The target is a bacterial protein from a RelE family toxin-antitoxin system, and the binder is a nanobody. The site is a mostly helical surface, with a hydrophobic patch bordered by acidic side chains and a strand.

Target sequence: MNKDYEIHYLPLFQDDLMKTVYYISNILENPDAALKLVDDVEKVILKRSQNPLSFEPFRSKHKRKHSYYRIYIRNYVIFYVVIGNVMEVRRFLYNKRDISEYL

Starting nanobody: QVQLVETGGGLVQPGGSLRLSCTASGFLFKFSEMNWVRQAPGKGLEWLSSISDDGSSTLYADSVKGRFTISRDNAKNTLYLQMNSLQPDDTAVYFCAKSRPGGGLGDYQYWGQGTQVTVSS

Here is the predicted structure of the unmutated complex.
Amino acid sequence: MNKDYEIHYLPLFQDDLMKTVYYISNILENPDAALKLVDDVEKVILKRSQNPLSFEPFRSKHKRKHSYYRIYIRNYVIFYVVIGNVMEVRRFLYNKRDISEYL
Amino acid sequence: QVQLVETGGGLVQPGGSLRLSCTASGFLFKFSEMNWVRQAPGKGLEWLSSISDDGSSTLYADSVKGRFTISRDNAKNTLYLQMNSLQPDDTAVYFCAKSRPGGGLGDYQYWGQGTQVTVSS
């Protein structure tokens, strides 16, 4: 049965995203690209929320209460978990060799 | 699912005040420019006010300058409109709206369902 998932953005995710937005907008002096990134990030999260459990979970060596799921966008990875009817968006990370230290 | 929910409307006498609230969910509210827009009976949409994502910049239509104040609380994902010195011409449905990134004035990505404000003796 399809469910409407609530989307909750953790403060840490918003901090992660803000760092990238600040860099693109202020250091690279490209505020239009920063706005486009935020819009694209929001769109991919909204699209995933329609079926957040239909994707392969992230295989982690750490013990976790909830399976982590991934959304890839450009050179970034968004991590989320699903708790009941809530899609909780946790991290926005540059796609690095060792992402586990940030989870 | 994206939601914008306006509250605080109602019936008020001329010269009165109301405070409207708009609670946001499902989108990145604190990264978004937000707006108040109204529609009076039989008329088109009228932009009233805009506020930047961090609240540092505000704009007002001439029709409401000095009477209305826009504000936001990003911790509560809530947009506000303080309306003072209300007159019958302020009677309308009031909407909060999120600006489309890169769009001009009047180009809104998400809308609320509106709250009715009626100013009458």

On the target, L17, M18, V21 and V38 form the patch, D39 and E42 supply negative charge, and I7 and Y9 lie on the strand. The starting nanobody meets this surface mainly through CDR1, with help from CDR3 and framework residue V2. Numbering runs sequentially along each chain and follows no antibody scheme. All the structures and outcomes here come from computational prediction, and none has been measured.

## Variant 1: Y110L

Y110L, in the binder's CDR3, underperforms the starting design in silico. The tyrosine hydrogen bonds to target E42, which a leucine side chain cannot do. That loss may contribute, but the variant has no reliably modelled pose in which to check it.

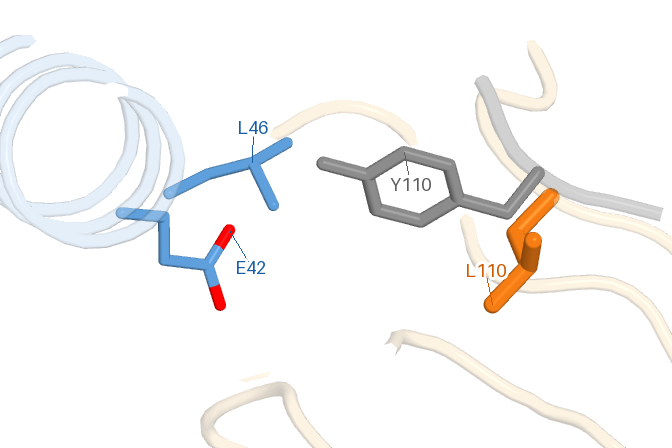
Y110L beside target E42 and L46, with the old side chain in gray, the new one in orange and target residues in blue. These views use one predicted model apiece and draw its polar contacts as dashes; the text goes by what most predictions agree on, which may be fewer bonds.

## Variant 2: K30V

K30V, in CDR1, is predicted to be advantageous and becomes the best design so far. Lysine and valine both rest against target Q14, so the contacts do not explain the gain. Possibly a compact nonpolar group suits the edge of the patch better than a long, charged one.

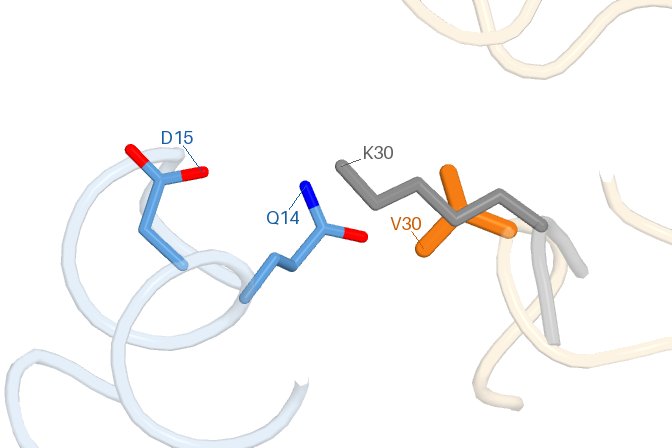
K30V with target Q14 and D15.

## Variant 3: F31L

Next door in CDR1, F31L underperforms the K30V design by a wide margin in silico. The phenylalanine covers target L17, M18, V21 and V38, whereas the leucine variant cannot be placed with confidence. Leucine is still hydrophobic, which suggests that the patch needs the breadth of the ring.

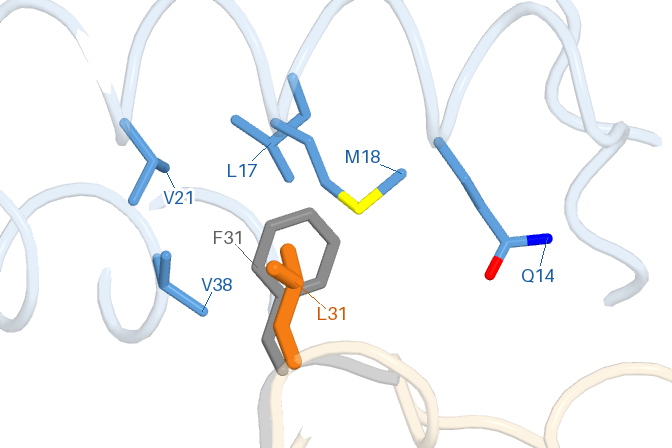
F31L among target Q14, L17, M18, V21 and V38.

## Variant 4: F27V

The CDR1 substitution F27V is predicted to be tolerated, with no clear gain, and is not kept. Valine lies against target E42 as phenylalanine does. Elsewhere, binder Y110 loses its hydrogen bond to E42, while binder K98 gains a salt bridge to that glutamate and binder Q109 a hydrogen bond to target D39. These changes may roughly cancel.

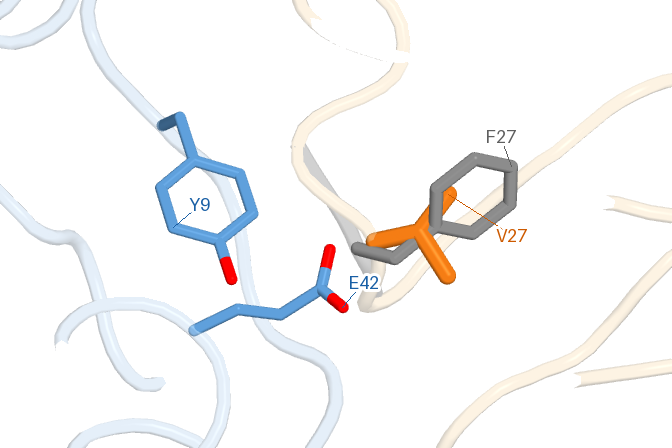
F27V near target Y9 and E42.

## Variant 5: F31I/Q109Y

Changing CDR1 and CDR3 together with F31I/Q109Y is predicted to be severely damaging. Binder F31 sits on the hydrophobic patch and Q109 only grazes target D39 and E42; with both replaced, no dependable pose emerges. Given F31L, the missing ring is a reasonable suspect, though this pair cannot separate the effects.

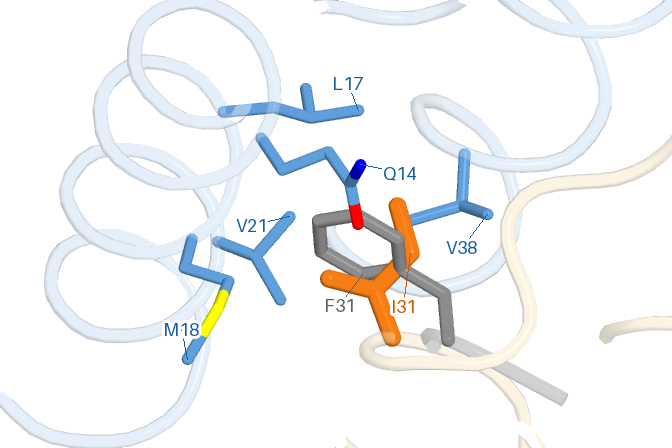
F31I with target Q14, L17, M18, V21 and V38.

## Variant 6: Y110V

In silico, Y110V in CDR3 greatly underperforms the best design so far. Valine has neither the tyrosine's reach nor the hydroxyl that bonds to target E42. Either could matter, but the new pose is too uncertain to say.

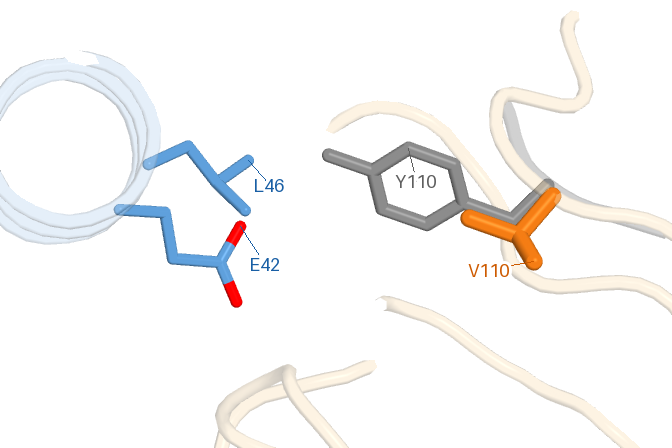
Y110V beside target E42 and L46.

## Variant 7: K98H

K98H, at the base of CDR3, is predicted to be highly damaging. The lysine makes only marginal contact with target E42 and the variant has no trustworthy pose, so direct contacts explain little. Histidine is shorter and mostly neutral, and might weaken the attraction to this acidic area or disturb the loop.

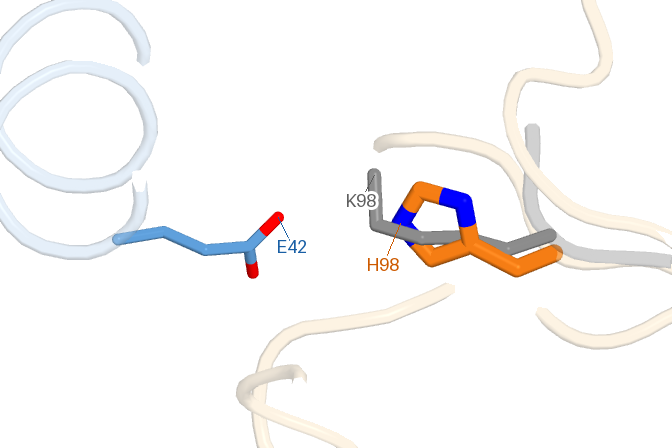
K98H with target E42.

## Variant 8: L28Y/V30Q

The CDR1 pair L28Y/V30Q underperforms heavily in silico. Binder L28 nestles against target Y9 and E42 and makes a backbone hydrogen bond to the latter, while binder V30 touches target Q14. The variant's own contacts are uncertain. Tyrosine may be too bulky, glutamine too polar, or both.

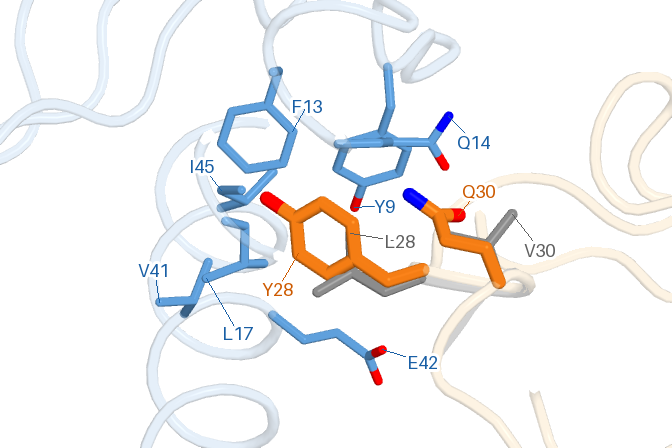
L28Y/V30Q laid onto the earlier design's pose, with target Y9, F13, Q14, L17, V41, E42 and I45.

## Variant 9: G26N/D53S

G26N/D53S, in CDR1 and CDR2, outperforms the K30V design in silico, so the best design so far now carries all three substitutions. Binder G26 offers only a backbone hydrogen bond to target Y9. The asparagine leans on target I7 and hydrogen bonds to its backbone, a natural role for an amide beside a strand.

Binder position 53 has no lasting target contact before or after. G26N is therefore the more visible explanation, but removing a negative charge through D53S could also help, and neither is tested alone.

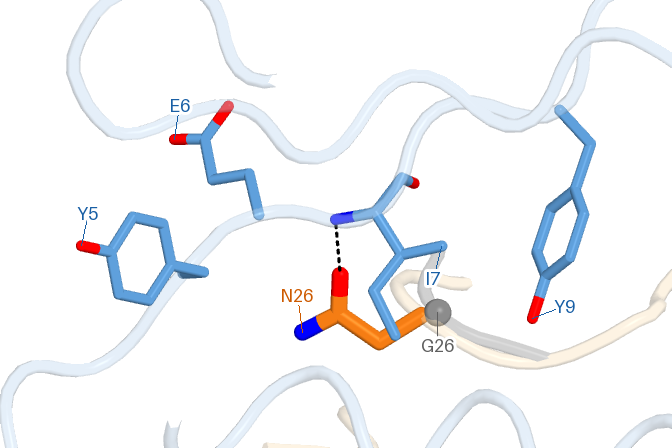
G26N alongside target Y5, E6, I7 and Y9.

## Variant 10: L28V

On this new background, L28V in CDR1 is predicted to be very damaging. The leucine's fit against target Y9 and E42 gives way to an unreliable pose. Valine is shorter and branches closer to the backbone. Together with the tyrosine-containing pair, this suggests that the position depends on leucine's particular shape.

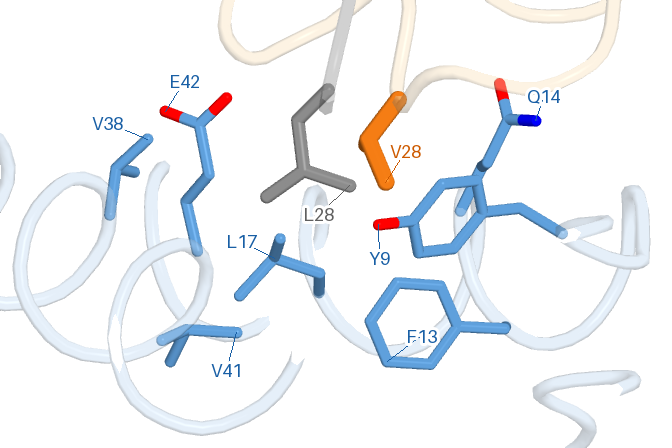
L28V among target Y9, F13, Q14, L17, V38, V41 and E42.

## Variant 11: F27Y/Y110F

F27Y/Y110F adds a hydroxyl in CDR1 and removes one in CDR3, and it sharply underperforms in silico. Both original rings contact target E42, with binder Y110 also hydrogen bonding to it. Phenylalanine cannot make that bond, and the added hydroxyl may be hard to accommodate. Without a credible pose, the blame stays unassigned.

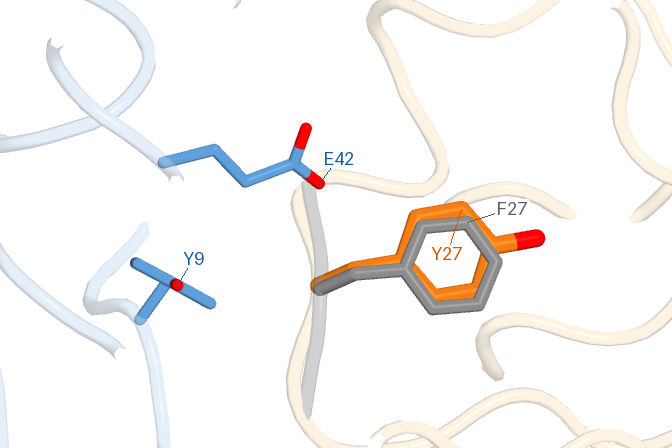
F27Y near target Y9 and E42.

## Variant 12: Y110E

Placing an acid in CDR3 with Y110E is predicted to be strongly damaging. The tyrosine's packing and hydrogen bond at target E42 have no clearly modelled replacement. Repulsion between the glutamates is plausible, but neutral substitutions also do poorly here, so losing tyrosine may be enough.

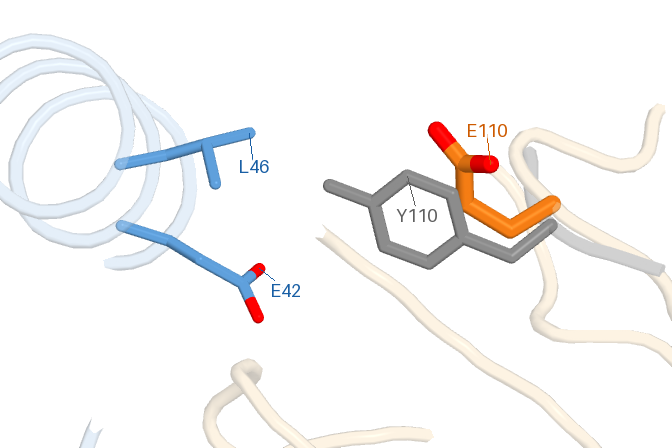
Y110E beside target E42 and L46.

## Variant 13: N26I

N26I, in CDR1, underperforms the best design so far by a large margin in silico. Isoleucine gives up the asparagine's hydrogen bond and packing at target I7, instead making a backbone hydrogen bond to target Y9 and touching target L46.

Binder V2, F27 and P101 also lose their respective contacts with target L46, E42 and D39. Such scattered losses suggest that the nanobody shifts on the surface when a branched hydrophobe replaces the amide.

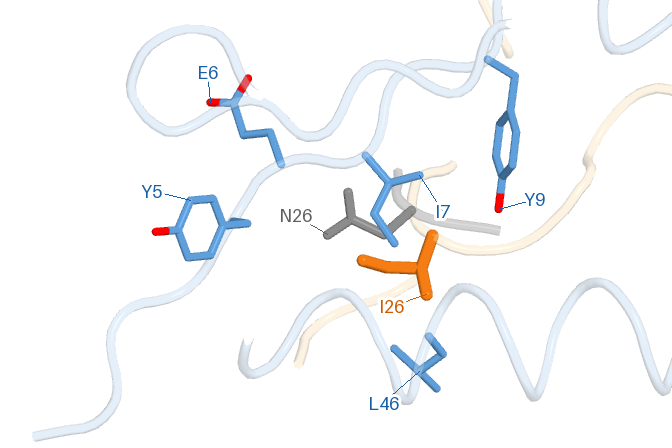
N26I with target Y5, E6, I7, Y9 and L46.

## Variant 14: Y110H

The CDR3 substitution Y110H is predicted to be severely damaging. Histidine is aromatic and can donate a hydrogen bond, yet no convincing complex results. Its shorter side chain may be unable to meet target E42 as tyrosine does.

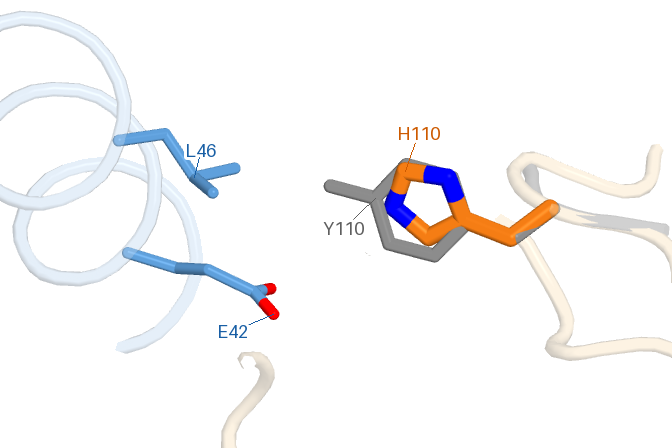
Y110H beside target E42 and L46.

## Variant 15: Q109I/Y110N

Replacing adjacent CDR3 residues with Q109I/Y110N gives a variant that greatly underperforms in silico. In the best design so far, binder Q109 hydrogen bonds to target D39 and binder Y110 to target E42. Isoleucine lacks a polar group and asparagine is short, so both links may be lost, although the pose is doubtful and neither substitution is isolated.

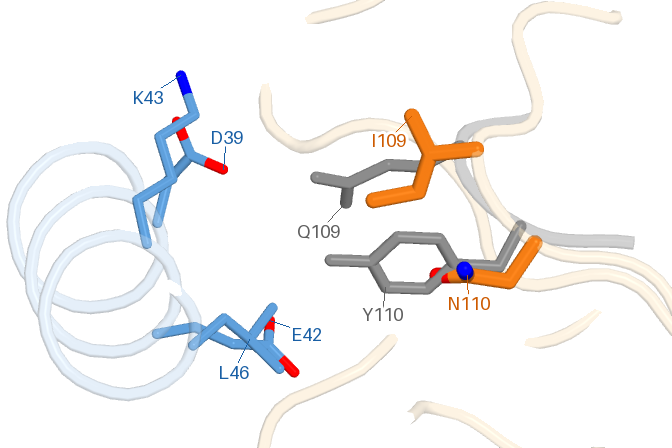
Q109I/Y110N with target D39, E42, K43 and L46.

## Variant 16: P101R

P101R, in CDR3, is predicted to be highly advantageous and is kept. Proline simply rests on target D39. Arginine stretches along target L35, V38 and D39 and forms salt bridges with both D39 and E42. The gain probably comes from pairing a long aliphatic stem with nonpolar surface and a positive tip with the acids.

Binder N26 also gains a backbone hydrogen bond to target Y9. Binder Y110 loses its hydrogen bond to target E42, so, as with F27V, that bond appears dispensable when a cation engages the glutamate.

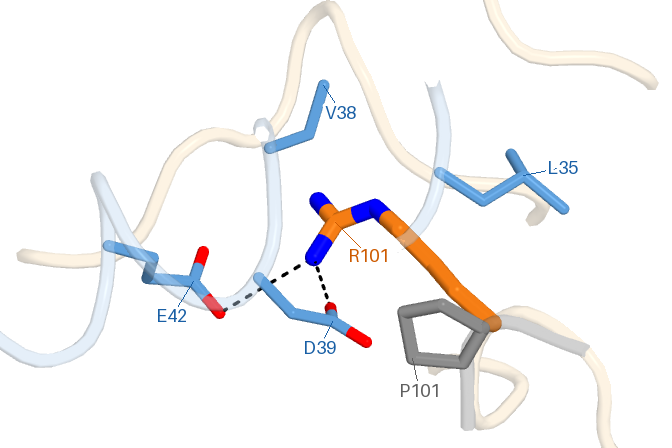
P101R with target L35, V38, D39 and E42.

## What the target wants

The best design overall is G26N/K30V/D53S/P101R, which far outperforms the starting nanobody in silico and has a confidently predicted interface.

Final nanobody: QVQLVETGGGLVQPGGSLRLSCTASNFLFVFSEMNWVRQAPGKGLEWLSSISSDGSSTLYADSVKGRFTISRDNAKNTLYLQMNSLQPDDTAVYFCAKSRRGGGLGDYQYWGQGTQVTVSS

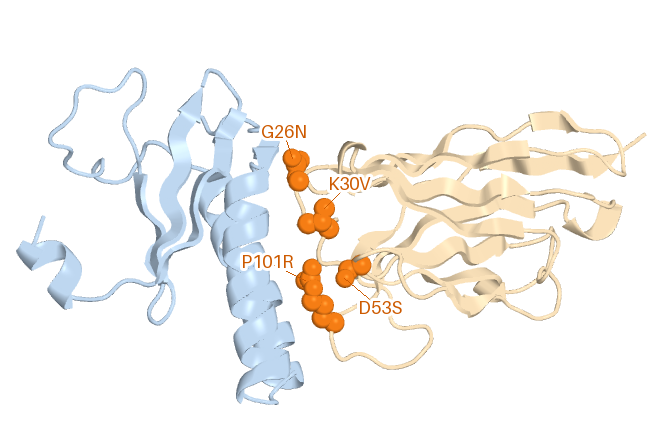
The whole final complex, with the target in pale blue, the binder in pale orange and side chains that differ from the start as orange spheres.

The predictions favor a closely fitted hydrophobic core in CDR1: phenylalanine at binder position 31 over target L17, M18 and V38, leucine at 28 against target Y9 and E42, and a compact valine at 30 beside target Q14 and M18. Binder position 27 accepts phenylalanine or valine. At 26, asparagine is preferred to isoleucine, apparently because it can bond to the target's strand.

For the target's acidic D39 and E42, they favor a long, positive side chain from CDR3, supplied by arginine at 101. They also favor keeping binder K98 and Y110, although neither is a main contact in the final model or is retested alongside R101. The changes to avoid are those predicted to be damaging even when they look conservative: trading the binder's F31 ring for an aliphatic group, shortening L28, or putting histidine in place of K98 or Y110.